Engineer: What surface of the target, the small subunit of acetolactate synthase from Bacteria candidate phyla, does this 68-residue minibinder cover?
Target: MFKIIIATVSNTPGVLNQVSSLLRRRNFNICSLTVAPMIDKNFSKMIINLEEGVDATQVSKHLHKLINVLKVSIYNGDSTDIILHESLFLKVNATRASRAEVLQFGAVYNATIVNLNNKDITFQYSAHPDKIQEFIEIMTTFGIKDVVQSGITAIGK
Starting binder: SREQRRRAMETLFDFLIAAADYYENIGAEIVSVSAAPDLDGNVRVALVVKDPDGSERVEKFVLVPRQN

Modelled complex:
Amino acid sequence: MFKIIIATVSNTPGVLNQVSSLLRRRNFNICSLTVAPMIDKNFSKMIINLEEGVDATQVSKHLHKLINVLKVSIYNGDSTDIILHESLFLKVNATRASRAEVLQFGAVYNATIVNLNNKDITFQYSAHPDKIQEFIEIMTTFGIKDVVQSGITAIGK
Amino acid sequence: SREQRRRAMETLFDFLIAAADYYENIGAEIVSVSAAPDLDGNVRVALVVKDPDGSERVEKFVLVPRQN
Repeated sequence: MFKIIIATVSNTPGVLNQVSSLLRRRNFNICSLTVAPMIDKNFSKMIINLEEGVDATQVSKHLHKLINVLKVSIYNGDSTDIILHESLFLKVNATRASRAEVLQFGAVYNATIVNLNNKDITFQYSAHPDKIQEFIEIMTTFGIKDVVQSGITAIGK
Repeated sequence: SREQRRRAMETLFDFLIAAADYYENIGAEIVSVSAAPDLDGNVRVALVVKDPDGSERVEKFVLVPRQN
């Protein structure tokens, strides 16, 4: 089960460098990183999606040592205490033989077609990260030309 | 693969360290970051940067990890 870290950081010069240097030096693998300012622009939320198997408690311990990191919360990917969302563009091969099936899976997931031609179909899909992964996996059998993921965003309940 | 993902994350962190220094040196501020890997083992990064005059712009990058 993957873990999500939500850190509140001060919007001071160097905070991104400090966090990035820590993650790099300790070889913590992550699946995505998003940073955006809070309503109080003196602060930002940093959302770190940890690769499965990474010790989130160790990551939290190291982050807390940074003076500009004010709060660190750890959530399981299936926690009922947060809402998770991710956006995806997925370009899938769609041969004459496979096009109908690709379209059917797109419809099943309620994905939006944003480009269509003789060789491929491009979908936009926004959902819980688990659904994003499922959609990518099911489309893999047709051949994926390109994937663009936004990274996981999260908000507490 | 695990090794491919590791190289991608190393590349991302090295990039973010360098980017933070670069924008600071020109008087700009990175206000938002979005980064995630793609299928080819590259990392797509979008930065929102605020210039000294208060205007914001989006910088997009595709990071290609080095082989050992």

Analyst: Mainly a helix and the neighboring strands and loops. All structures and binding effects here are computed, and none is measured. The starting binder, our first lead, has no reliable placement on the target.

Engineer: Round one pairs L16Y in the binder's helix with R44L in its second strand. What happens?

Analyst: Neither original residue has known contacts, and the pair ranks worse than the current lead. Placement stays uncertain, so the cause is unclear.

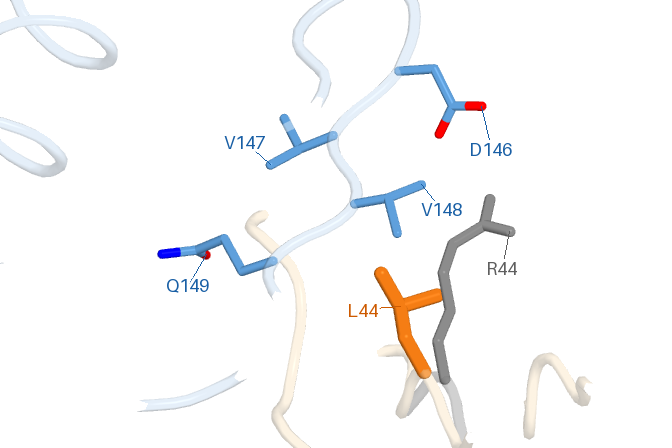
R44L near target D146 through Q149, with the old side chain gray, the new one orange and target residues blue. Dashes in these pictures mark polar contacts in a single prediction; the text follows the consensus of the predictions, so the two can differ.

Engineer: And I17S, in the helix?

Analyst: With no known partner for I17, the mutation is predicted to impair binding. No dependable pose emerges, though losing hydrophobic surface could matter.

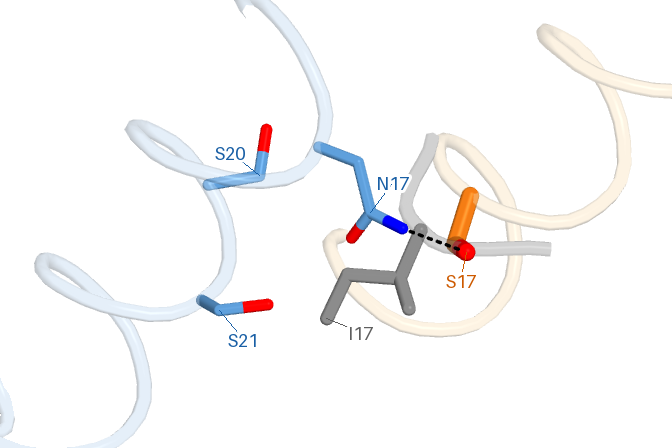
I17S near target N17, S20 and S21.

Engineer: What about R5E with E24D, both helical?

Analyst: Their original contacts are unknown, and the combination scores below the lead. One reverses a charge and the other shortens an acid, but without a pose neither can be blamed.

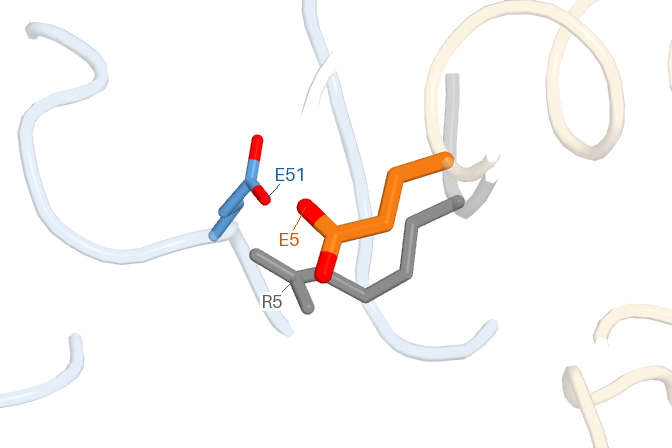
R5E near target E51.

Engineer: A36D and D38T change the binder's first strand.

Analyst: Starting from equally uncertain contacts, they are computed to be unfavorable. This effectively moves a negative charge along the strand, and the binder remains unplaced.

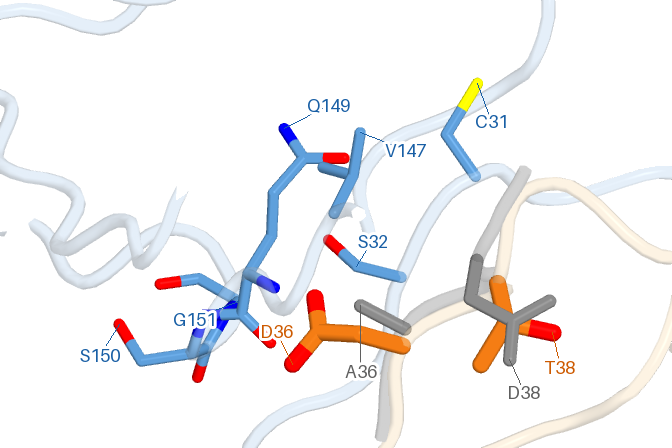
A36D and D38T near target C31, S32, V147 and Q149.

Engineer: Suppose helix mutation E10R joins strand mutation S34K?

Analyst: Neither E10 nor S34 has an established partner yet. The pair is predicted to weaken binding, and the added positive charge brings no settled pose.

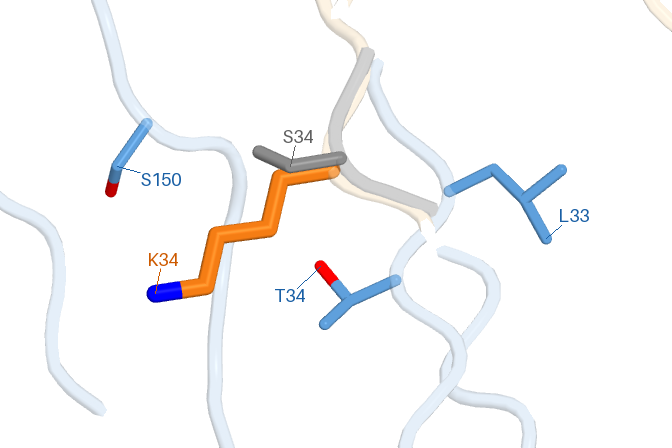
S34K near target L33, T34 and S150.

Engineer: How about D14S in the helix and A35M in the strand?

Analyst: Again the old contacts are unresolved. The variant ranks about level with the lead and is just as hard to place, so it is not kept.

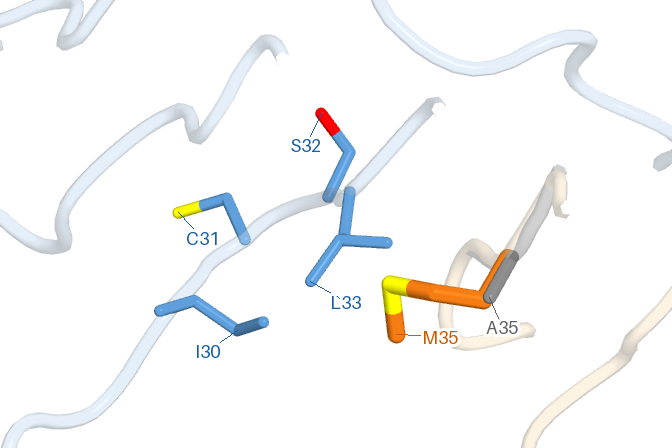
A35M near target I30 through L33.

Engineer: D21S and E24A remove acids from the helix.

Analyst: What those acids touch is uncertain, but replacing them ranks worse. No trustworthy structure explains why.

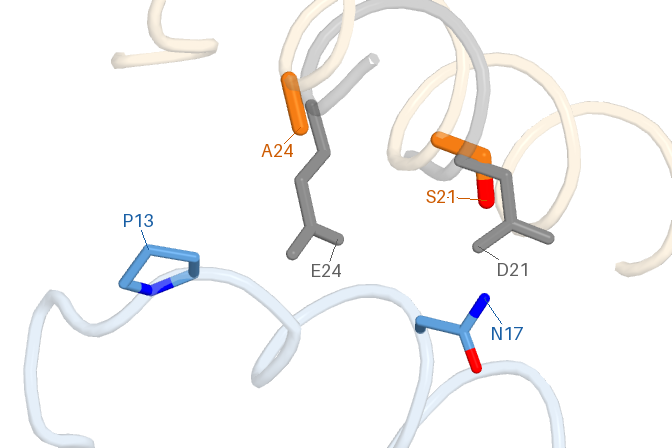
D21S and E24A near target P13 and N17.

Engineer: What do A20S in the helix and D38E in the strand do?

Analyst: A20 and D38 have no assignable contacts, and the pair leaves predicted binding about unchanged. A pose does appear, with binder S20 against target N17 and E38 making no lasting contact. The lead stays as it is.

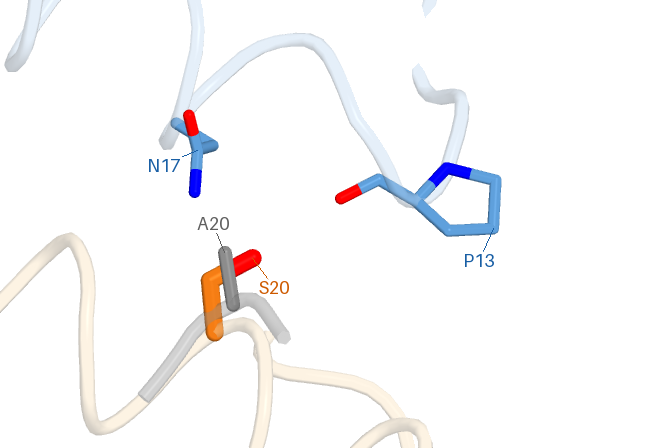
A20S near target P13 and N17.

Engineer: And the conservative helix mutation R6K?

Analyst: R6 has no known partner, and lysine scores about the same. The charge is preserved, and so is the uncertain placement.

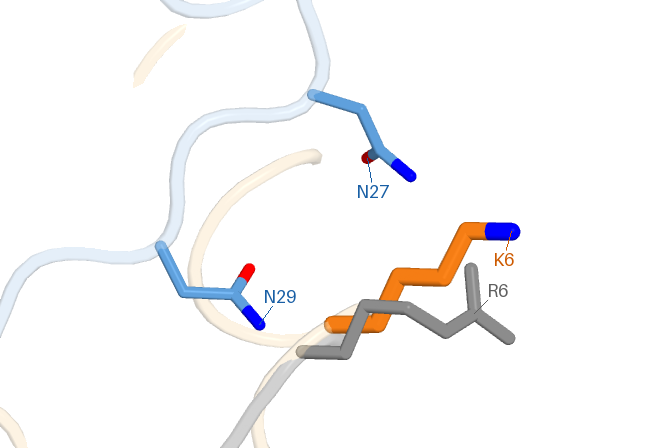
R6K near target N27 and N29.

Engineer: Round ten combines E10R with A20L.

Analyst: Both helix residues lack defined contacts in the lead. Their replacement is computed to be unfavorable, with no pose to separate charge reversal from added bulk.

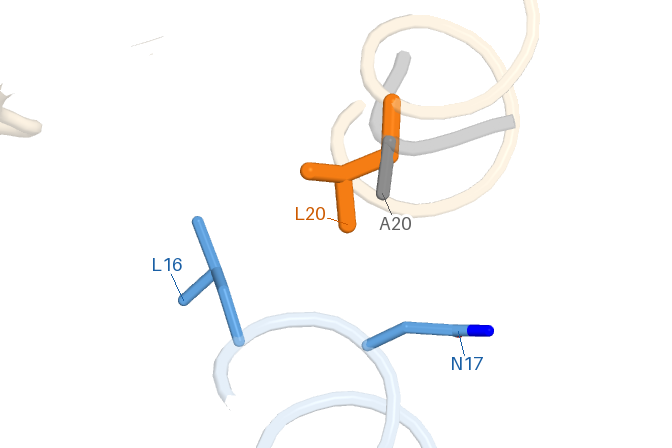
A20L near target L16 and N17.

Engineer: What about E10I and A20S at those positions?

Analyst: From the same unplaced start, this pair is predicted to improve binding and becomes the current lead. Binder I10 rests against target R24, and binder S20 against target N17. Isoleucine may suit the hydrocarbon stem of arginine, while serine offers a small polar neighbor for asparagine. Since A20S made little difference alongside D38E, E10I may matter, but neither is tested alone.

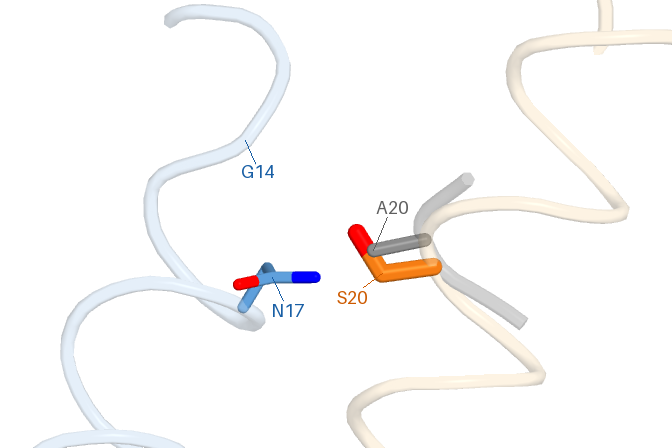
A20S near target G14 and N17.

Engineer: Next come I10V and A36W. Binder I10 touches target R24, and A36, in the strand, touches target Q149.

Analyst: Together they score below the new lead. V10 still reaches R24, and W36 contacts target V148 and Q149, hydrogen bonding to the latter. However, binder L39 loses target I144 and V147. The large ring may displace that loop, though the shorter valine could also contribute.

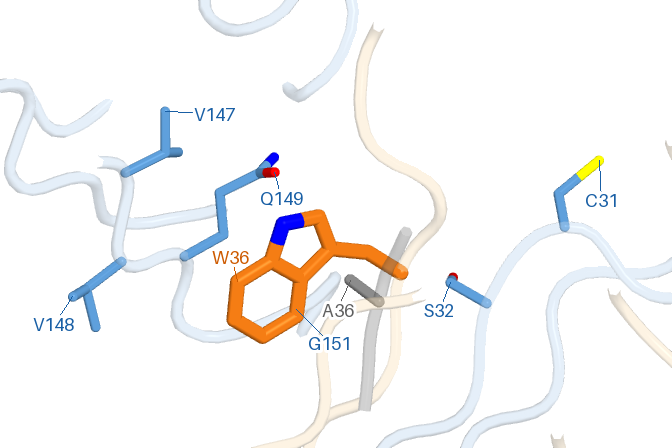
A36W near target C31, S32, V148 and Q149.

Engineer: What about I17T with S34A? Binder I17 lies against target S20 and S21, with a backbone hydrogen bond involving target N17. Binder S34 hydrogen bonds to the backbone of target S150.

Analyst: The pair is predicted to weaken binding severely, and the pose becomes unreliable. Threonine offers less hydrophobic surface, and alanine has no hydroxyl, so either could be responsible. The earlier I17S result also suggests that isoleucine's bulk matters.

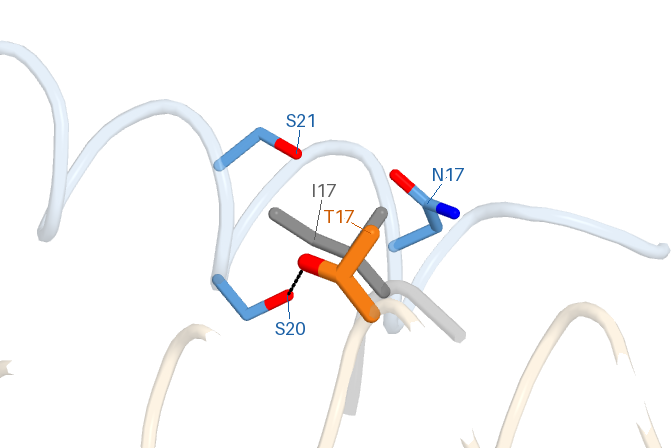
I17T near target N17, S20 and S21.

Engineer: M9L changes a helix residue nestled against target N29 and I30.

Analyst: It ranks worse. Leucine keeps the same partners, so the contacts don't explain it. Perhaps flexible, unbranched methionine fits more closely.

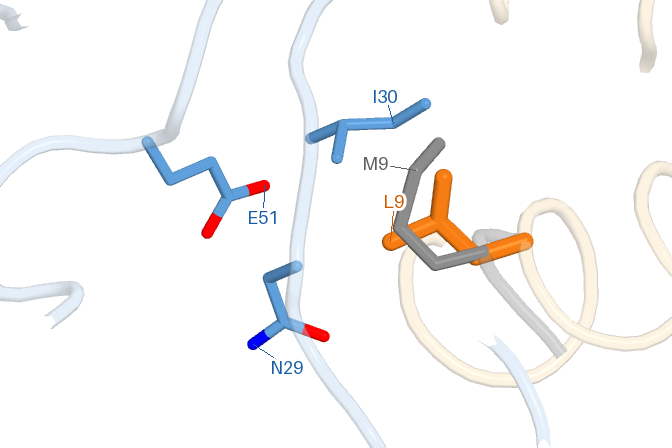
M9L near target N29, I30 and E51.

Engineer: And S20Y, where the binder's serine meets target N17?

Analyst: That is computed to be strongly unfavorable, and the binder can no longer be placed with confidence. There is probably too little room for a ring, consistent with the poorer result of the pair containing A20L.

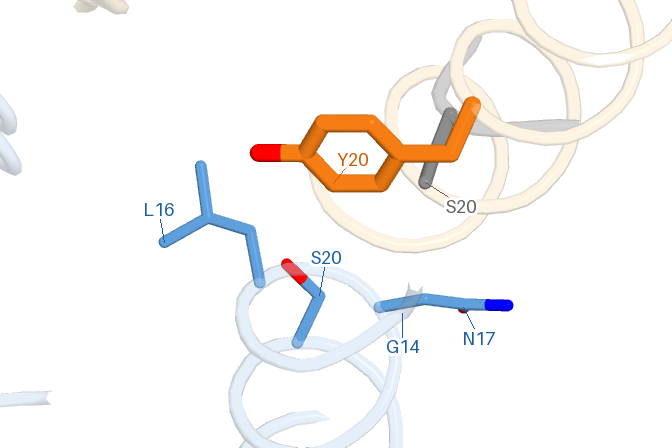
S20Y near target G14, L16, N17 and S20.

Engineer: D40S alters a binder loop residue with no persistent target contact.

Analyst: It scores about even with the lead and is not adopted. Serine also stays clear of the target, which probably explains the indifference.

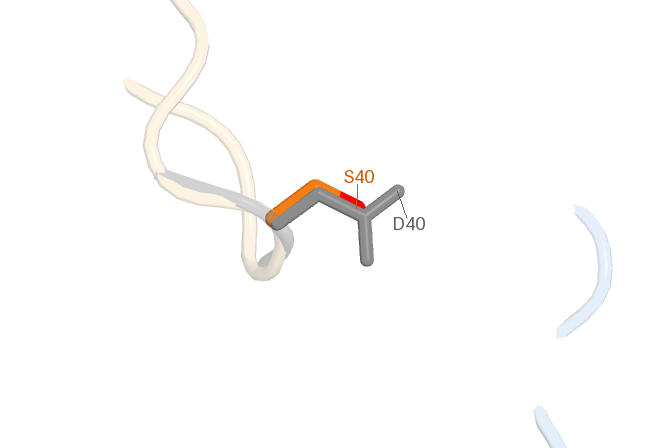
D40S, with no target residue close enough to be drawn.

Engineer: What of P37L and D38Q in the first strand? Binder P37 only grazes target C31 and Q149, and D38 just brushes target V147.

Analyst: They are predicted to strengthen binding greatly, and both enter the lead. L37 lies against target C31, and their backbones hydrogen bond. Q38 hydrogen bonds to the backbone of target Q149, while binder L39 gives up target I144. Proline lacks a backbone NH, so replacing it plausibly extends the pairing between binder and target strands. Glutamine adds reach and a hydrogen bond donor. The credit can't be divided between them.

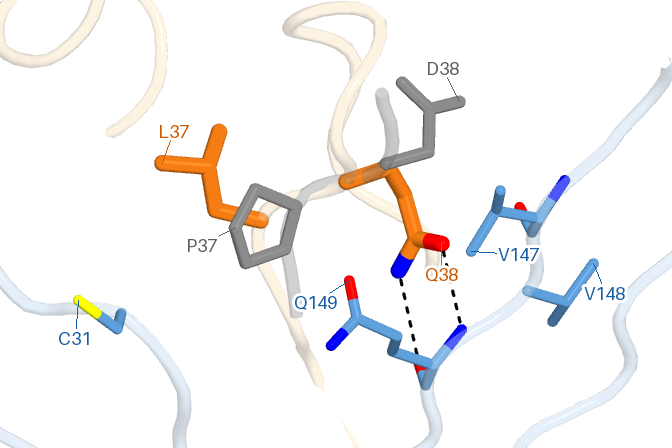
P37L and D38Q near target C31 and V147 through Q149.

Engineer: S34D replaces the strand serine that hydrogen bonds to the backbone of target S150.

Analyst: It scores above the lead and is carried forward. D34 bonds to the backbone of target G151 instead, and binder A36 gains contact with target S150, although binder R44 loses its salt bridge to target D146. A short hydrogen bond acceptor probably suits this loop. Lysine and alanine lack that feature, and both appeared in pairs that ranked worse.

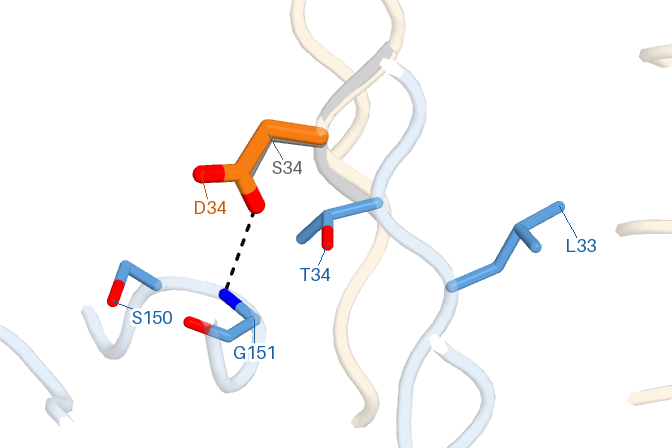
S34D near target L33, T34, S150 and G151.

Engineer: Which design is best overall?

Analyst: The one carrying E10I, A20S, S34D, P37L and D38Q. It ranks far better than the start, and its predicted interface is confident.
Final binder: SREQRRRAMITLFDFLIAASDYYENIGAEIVSVDAALQLDGNVRVALVVKDPDGSERVEKFVLVPRQN

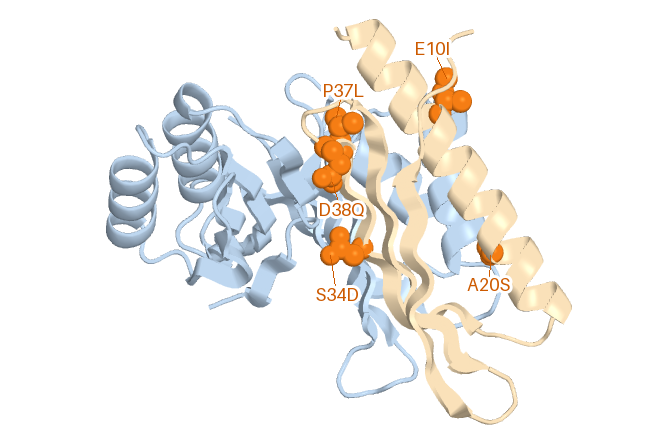
The final complex, with the target pale blue, the binder pale orange and side chains that differ from the start as orange spheres.

Engineer: So what does this target want from a binder?

Analyst: The predictions favor a helix and a strand working together. On the binder's helix, they favor methionine at 9 against target N29 and I30, isoleucine at 17 against target N17, S20 and S21, and a small residue at 20. Hydrophobic I10 and F13 meet target R24. Binder R5 and D14 form salt bridges with target E51 and R24 respectively, and binder D21 hydrogen bonds to target N17, though none of these has been tested alone.

Along the strand, binder V33, A35 and L37 pair their backbones with target V35, L33 and C31 respectively. Aspartate at 34 and glutamine at 38 bond to the target backbone at G151 and Q149, while hydrophobic binder L39 covers target I136 and V147.

The predictions argue against a large ring at binder position 20, serine at 17 and leucine at 9. More tentatively, because these were tested in pairs, they discourage proline at 37, tryptophan or aspartate at 36, and positive charge at 10 or 34.